A proline set in a helix has no backbone hydrogen to donate, and it offers a small, rigid, nonpolar ring for a partner to close around. One such proline lay at the heart of the site on our target, a MogA/MoaB family molybdenum cofactor biosynthesis protein from an Armatimonadota bacterium. Every structure and every change in binding here came from a computer's assessment of predicted interfaces, and none was measured.

The target sequence: MIRVGVLSISSRSSRGDAEDAAGQRICALLPPGYCTTVEYSVVPNEVETIRVTLREWAARCDVVLTTGGTGLAANDITPEATRSVLDRECPGIAEAIRASGYARRPHAILSRGLAGTIGSCLVVNLPGGLVGVEEGMEVILPFLAHAVDVVKASGHH

The starting design, an 85-residue minibinder: MARRRRTIYGVPEREFAEVYRYLSRHRLDLFSAFVRALIRGASDDEIVALQAEGIRNPRDRRAVLILLAAFRPDLVPKLRRRLRA

Predicted complex (target, then binder):
Amino acid sequence: MIRVGVLSISSRSSRGDAEDAAGQRICALLPPGYCTTVEYSVVPNEVETIRVTLREWAARCDVVLTTGGTGLAANDITPEATRSVLDRECPGIAEAIRASGYARRPHAILSRGLAGTIGSCLVVNLPGGLVGVEEGMEVILPFLAHAVDVVKASGHH
Amino acid sequence: MARRRRTIYGVPEREFAEVYRYLSRHRLDLFSAFVRALIRGASDDEIVALQAEGIRNPRDRRAVLILLAAFRPDLVPKLRRRLRA
């Protein structure tokens, strides 16, 4: 089973002022019988909170998927927090997510999401909102199994 | 009576993982098309037709059946009928 962390970055949802539809949608779309969500949290748009969470979860997850905080607003700081903890960046994943989104919605190019690894954990910033999550999950789900195998360099299980 | 179990034909959970790996490596086109239809809310008939259309290889037929069973087990009887045509 692939251990997944789902981290939703939303100040409103972290206070309980709104449901985390985006994070819940990620969880609902994870392949049954292959993935298990071992970590789920909603956190505010705070750099240190995001950094600490990513580092802690990388130690016990094979994949961490984030949603939110990837735009151009002043409090959109998820890419900066993510960049500060990545060991290796994989820009092709983030490029594919933006390119897929752009094909339907040109505003997708305003997303600053990143992807890469912390040790043996794959980290992917998905766009915020229900539509953004669905667009990003369309891209990553089909290759997730292979990507995890590559990152783990697992020759035997 | 609908078969709502995670195992169809007695398939254990590790065989679902094998199917995800197989599709991810060798039939990304089939996996991507299914994921897109699922996420975009395609109708039940559209999802089943997509999974049945043009799939002649027995390994690929088994893989798409298992993939559908993982996400939409309620549609498996309809897909099986189309694959036997």

That proline was the target's Pro142. The binder's second helix lay across it and its neighbours, while the first helix reached both the target's Pro31 to Tyr34 loop and the stretch from Pro142 to Asp149. Each variant was compared with the reference, meaning the best design so far.

Per the model, p.Arg25Thr probably impaired recognition of the target. The binder's Arg25, on the first helix, had rested against the target's His146, which threonine only grazed. Lost reach may have mattered, though the contact change was modest. The starting design remained the reference.

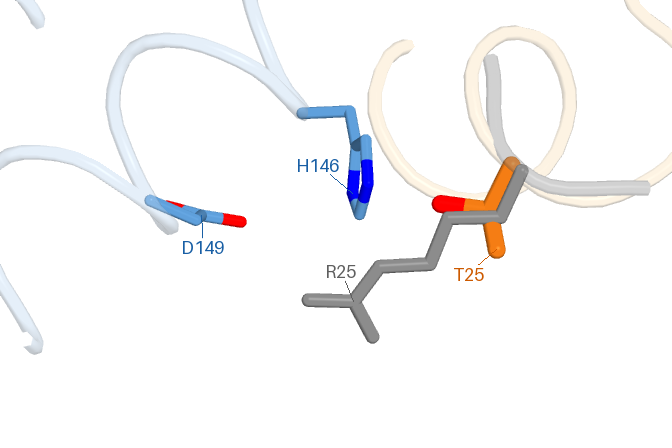
The p.Arg25Thr edit beside the target's His146 and Asp149, with the old side chain gray, the new one orange and target residues blue. In every panel, a dashed line is a polar contact in that particular model; the text counts only contacts that most of the models share.

For p.Phe16Leu with p.Ala17Tyr, both on the first helix, the computed verdict was an improved binder. Position 16 only brushed the target's loop, before and after. Ala17 had touched the target's Tyr34, and tyrosine extended that contact to Met1 and Ile2. Elsewhere, the binder's Tyr20 picked up the target's Gly33, and its Phe31 picked up Tyr34. A large ring covering more nonpolar surface is a plausible explanation, but the edits were never separated. Both entered the reference.

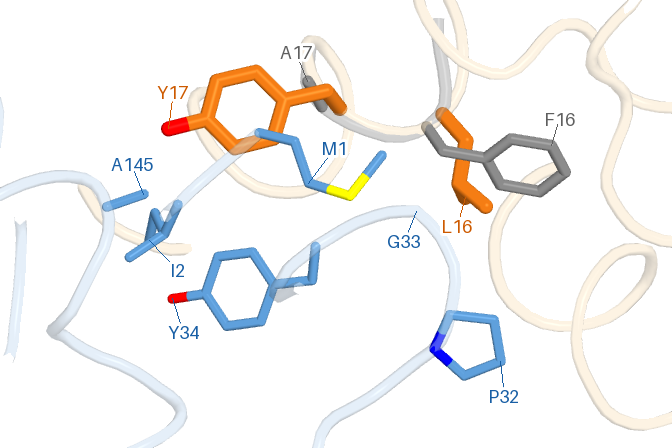
The p.Ala17Tyr and p.Phe16Leu edits with the target's Met1, Ile2, Pro32, Gly33 and Tyr34.

My guess from the model was that p.Glu13Gly with p.Arg40Lys weakened binding. Glycine gave up Glu13's contact with the target's Met1. On the second helix, Arg40 had formed a salt bridge with the target's Glu138; lysine lost it, yet stayed near the like charge of the target's Arg104. The binder's Arg25 also left His146. Either edit could have been responsible, and neither was kept.

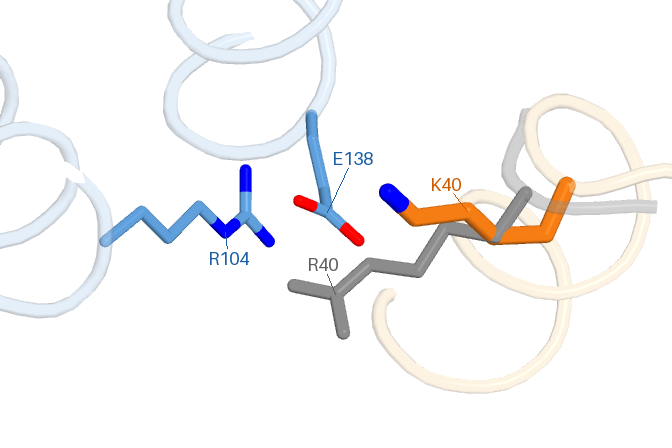
The p.Arg40Lys edit with the target's Arg104 and Glu138.

Predicted binding strength for p.Arg21Leu with p.Phe31Trp seemed far lower than for the reference. Leucine traded Arg21's salt bridge to the target's Asp149 for contact with Ala145, although the binder's Arg25 took over the pairing. Tryptophan, on the second helix, stayed against the target's Pro142 and hydrogen-bonded to its backbone, but lost Tyr34. The binder's Ser24 also lost its hydrogen bond to the His146 backbone. The new interactions apparently did not repay the losses, and the pair was dropped.

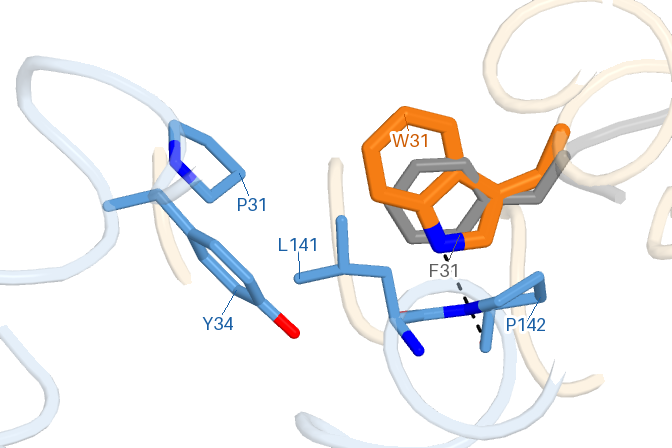
The p.Phe31Trp edit among the target's Pro31, Tyr34, Leu141 and Pro142.

According to the model, p.Ala33Arg probably enhanced recognition of the target. Neither residue at this second-helix position made lasting contact with the target, so the contacts offered no explanation. An effect on the binder's own helix or overall charge was conceivable. The edit joined the reference.

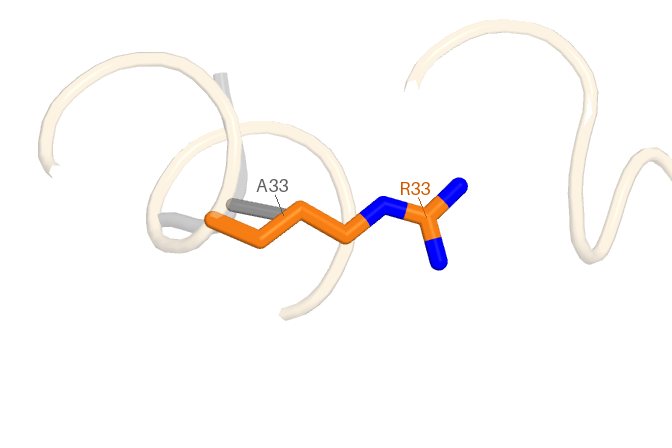
The p.Ala33Arg edit, with no target residue near enough to be drawn.

On p.Phe31Leu, the prediction returned an equivalent binder. Leucine held on to the target's Pro142 but no longer reached Tyr34, and the binder's Arg40 slipped off Arg104. A smaller hydrophobic side chain evidently sufficed beside the proline. With nothing gained, the reference kept Phe31.

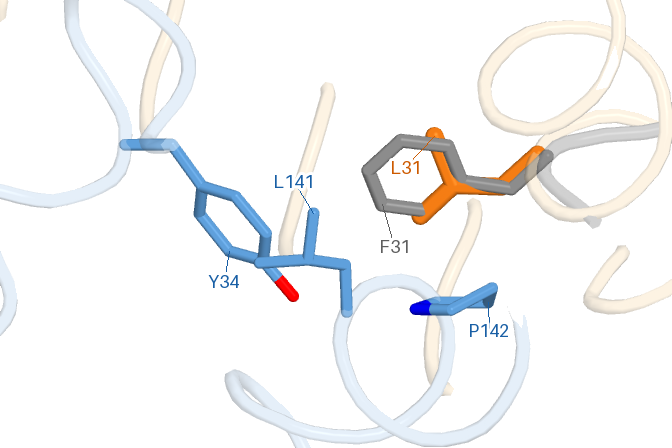
The p.Phe31Leu edit with the target's Tyr34, Leu141 and Pro142.

My reading of the prediction was that p.Phe31Leu with p.Ala70Met weakened binding. Leu31 behaved as before. On the fourth helix, methionine pressed against the target's Pro32, which alanine had only skimmed. The binder's Tyr20 lost its hydrogen bond to the Pro32 backbone and its contact with Gly33, bonding instead to the Leu141 backbone and touching Ala145. Since leucine alone had been neutral, I suspected that methionine had crowded Tyr20 out of place. The reference stood.

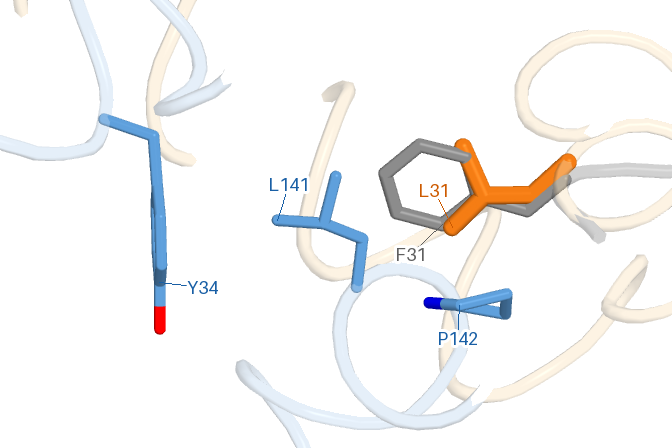
The p.Phe31Leu edit of this variant, shown with the target's Tyr34, Leu141 and Pro142.

Modelled binding for p.Ile39Asn looked far weaker than for the reference. On the second helix, Ile39 had nestled among the target's Leu29, Glu134, Met137 and Glu138. With asparagine, the binder could not be placed reliably, so the new contacts were unknown. A polar amide would presumably suit poorly a patch built from leucine, methionine and the carbon stems of glutamates. Isoleucine stayed.

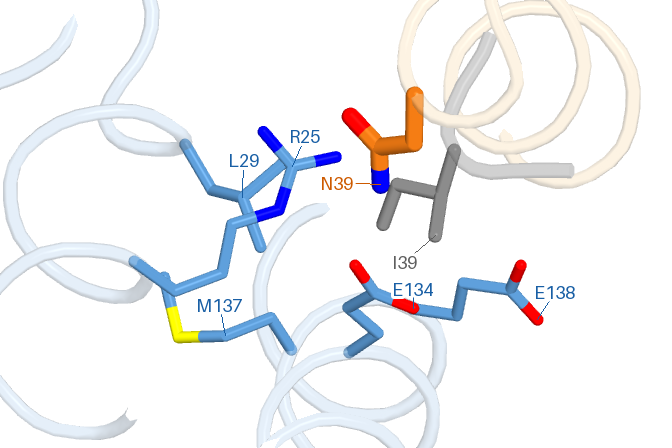
The p.Ile39Asn edit with the target's Leu29, Glu134, Met137 and Glu138.

Per the model, p.Arg25Thr, now made on the updated reference, probably left recognition of the target intact. This time threonine replaced arginine's contact with the target's His146 by a hydrogen bond. That may explain why the same edit had cost something earlier and nothing here. It was not adopted.

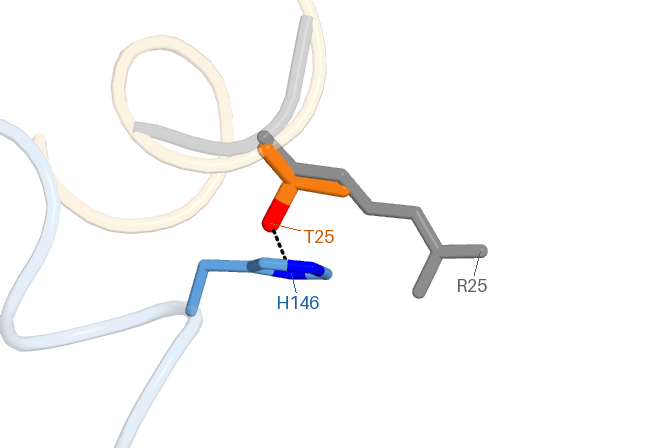
The p.Arg25Thr edit next to the target's His146.

The computed verdict on p.Phe31Leu with p.Ser32Leu was a severely impaired binder. Both original residues had touched the target's Pro142, and the variant yielded no trustworthy arrangement to inspect. Because p.Phe31Leu alone was tolerated, suspicion fell on position 32, where leucine might have been too bulky, at least alongside Leu31. Both edits were discarded.

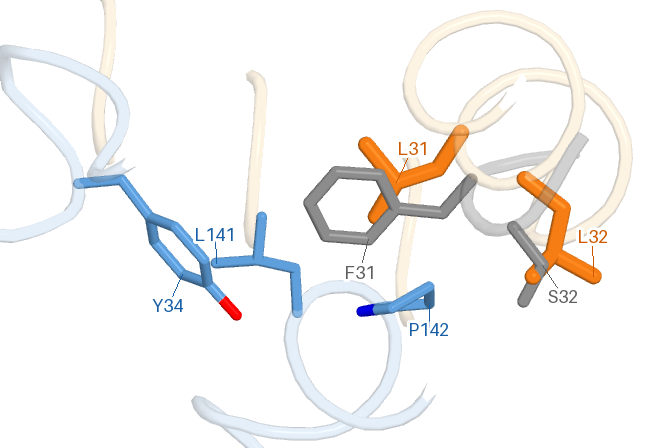
The p.Phe31Leu and p.Ser32Leu edits with the target's Tyr34, Leu141 and Pro142.

Going by the model, my guess was that p.Val35Thr left binding unchanged. Threonine sat against the target's Leu141 and Pro142 just as valine had. The two are branched and similar in size, so shape seemed to matter more than a hydroxyl at this second-helix position. The reference retained valine.

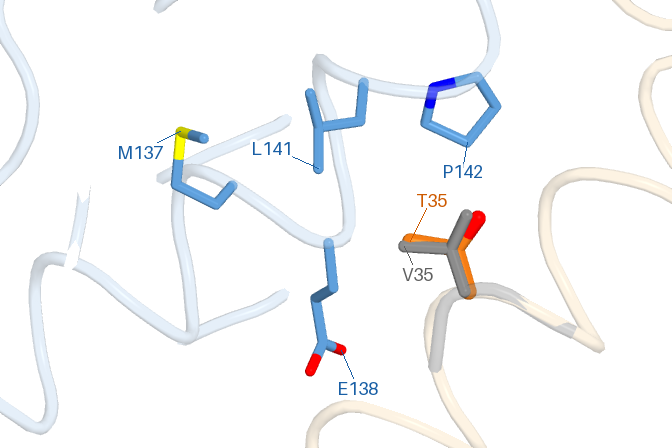
The p.Val35Thr edit with the target's Met137, Glu138, Leu141 and Pro142.

Expected binding strength for p.Arg21Phe seemed lower than for the reference. The ring lay against the target's Ala145 and Asp149, but could not reproduce arginine's salt bridge with the aspartate. Together with the earlier variant carrying leucine here, this suggested that charge pairing was worth more than nonpolar contact. Arg21 remained.

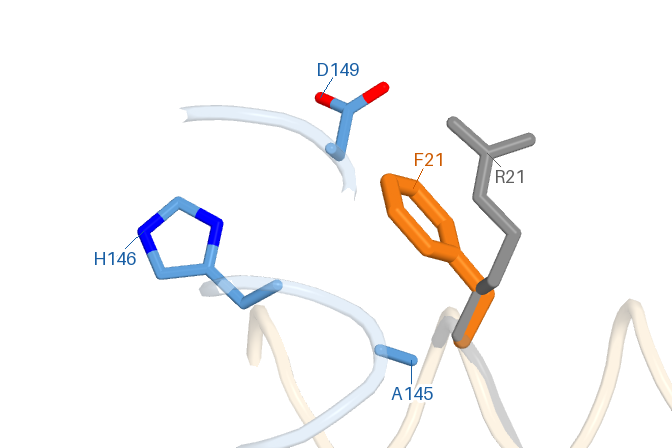
The p.Arg21Phe edit with the target's Ala145, His146 and Asp149.

In the model, p.Ile8Gly with p.Ser32Leu probably impaired recognition of the target severely. Ile8, in a binder loop, had leaned on the target's Pro32, a contact that glycine abandoned. Leu32 still touched Pro142, while the binder's Arg36 gained a salt bridge with Glu138 and Arg40 left Arg104. Both variants containing Leu32 had now fared badly, but neither isolated it, and losing Ile8 could also have hurt. Neither edit went forward.

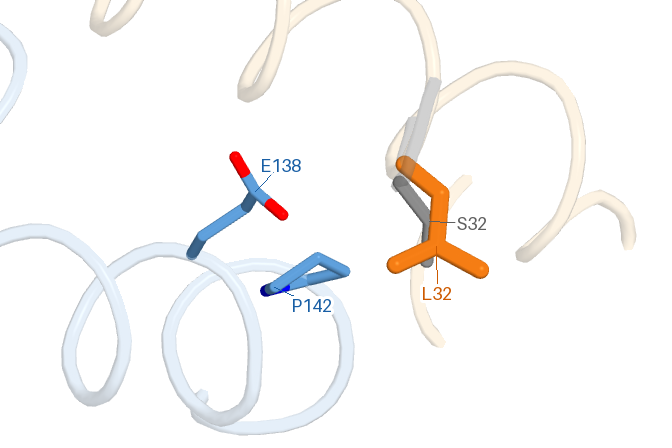
The p.Ser32Leu edit with the target's Glu138 and Pro142.

For p.Tyr20Leu, the predicted verdict was a greatly impaired binder. Tyrosine had spread over the target's Pro31, Gly33 and Tyr34 and hydrogen-bonded to the Pro32 backbone. Leucine kept Tyr34 and found Ala145, but offered neither a flat ring nor a hydroxyl. The binder's Ile8 and Leu16 also lost their hold on that loop, and new hydrogen bonds to the Met1 and Gly33 backbones apparently did not compensate. I inferred that Tyr20 anchored this side of the interface, and it stayed.

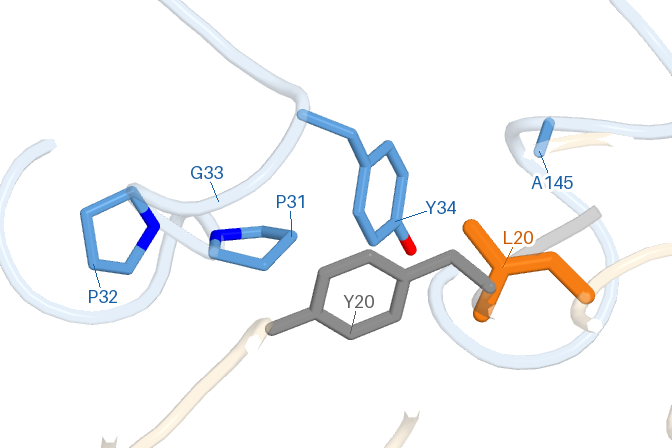
The p.Tyr20Leu edit with the target's Pro31, Pro32, Gly33, Tyr34 and Ala145.

My guess, again from the prediction, was that p.Ser24Asn weakened binding greatly. On the first helix, Ser24 had hydrogen-bonded to the backbone of the target's Pro142, Phe143 and His146. Asparagine lost those bonds and made only glancing contact with Tyr34, Pro142 and Phe143, while the binder's Val35 came off Pro142. Though also polar, the longer side chain probably could not fit where the small hydroxyl had. The reference kept serine.

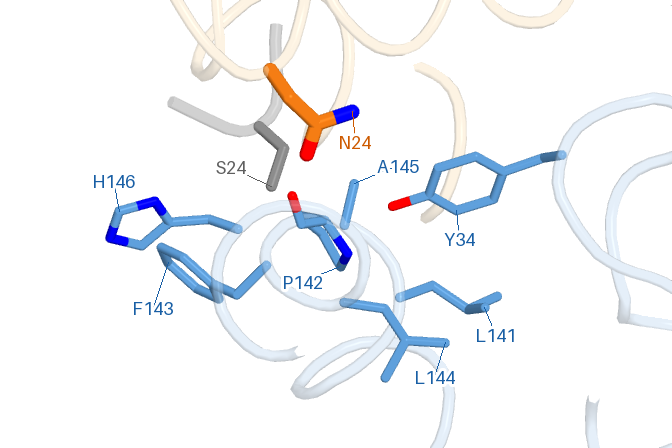
The p.Ser24Asn edit with the target's Tyr34, Pro142, Phe143 and His146.

The best design overall therefore carried p.Phe16Leu, p.Ala17Tyr and p.Ala33Arg. It was predicted to bind far better than the starting design, with a confidently modelled interface.

Its sequence: MARRRRTIYGVPERELYEVYRYLSRHRLDLFSRFVRALIRGASDDEIVALQAEGIRNPRDRRAVLILLAAFRPDLVPKLRRRLRA

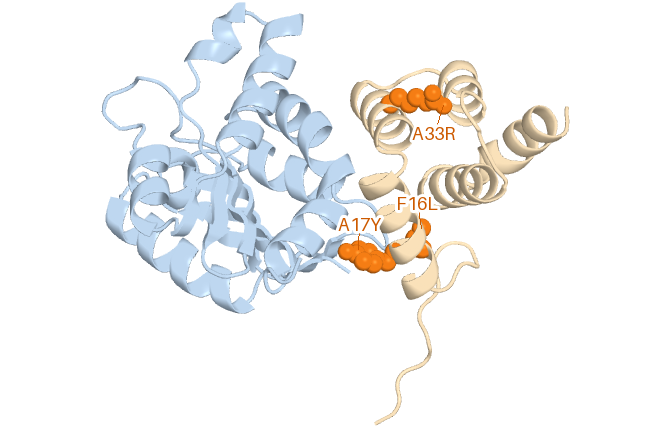
The whole final complex, with the target pale blue, the binder pale orange and side chains that differ from the start as orange spheres.

So what did this target want? Above all, the predictions favored keeping the binder's Tyr20, with its ring and hydroxyl against the target's Pro31 to Tyr34 loop, the small hydroxyl of Ser24 against the backbone around Pro142, and hydrophobic Ile39 against Leu29 and Met137. They also favored Arg21 opposite the target's Asp149, Tyr17 near Met1 and Ile2 when paired with Leu16, and Arg33 for reasons unexplained. Beside the target's Pro142, binder position 31 accepted phenylalanine or leucine, and position 35 valine or threonine.

The predictions argued against leucine at binder position 20, a longer amide at 24, a polar amide at 39 and nonpolar replacements at 21. More tentatively, since these edits came in pairs, they discouraged added bulk at 32 or 70, tryptophan at 31, glycine at 8 or 13, and lysine in place of the Arg40 that paired with the target's Glu138.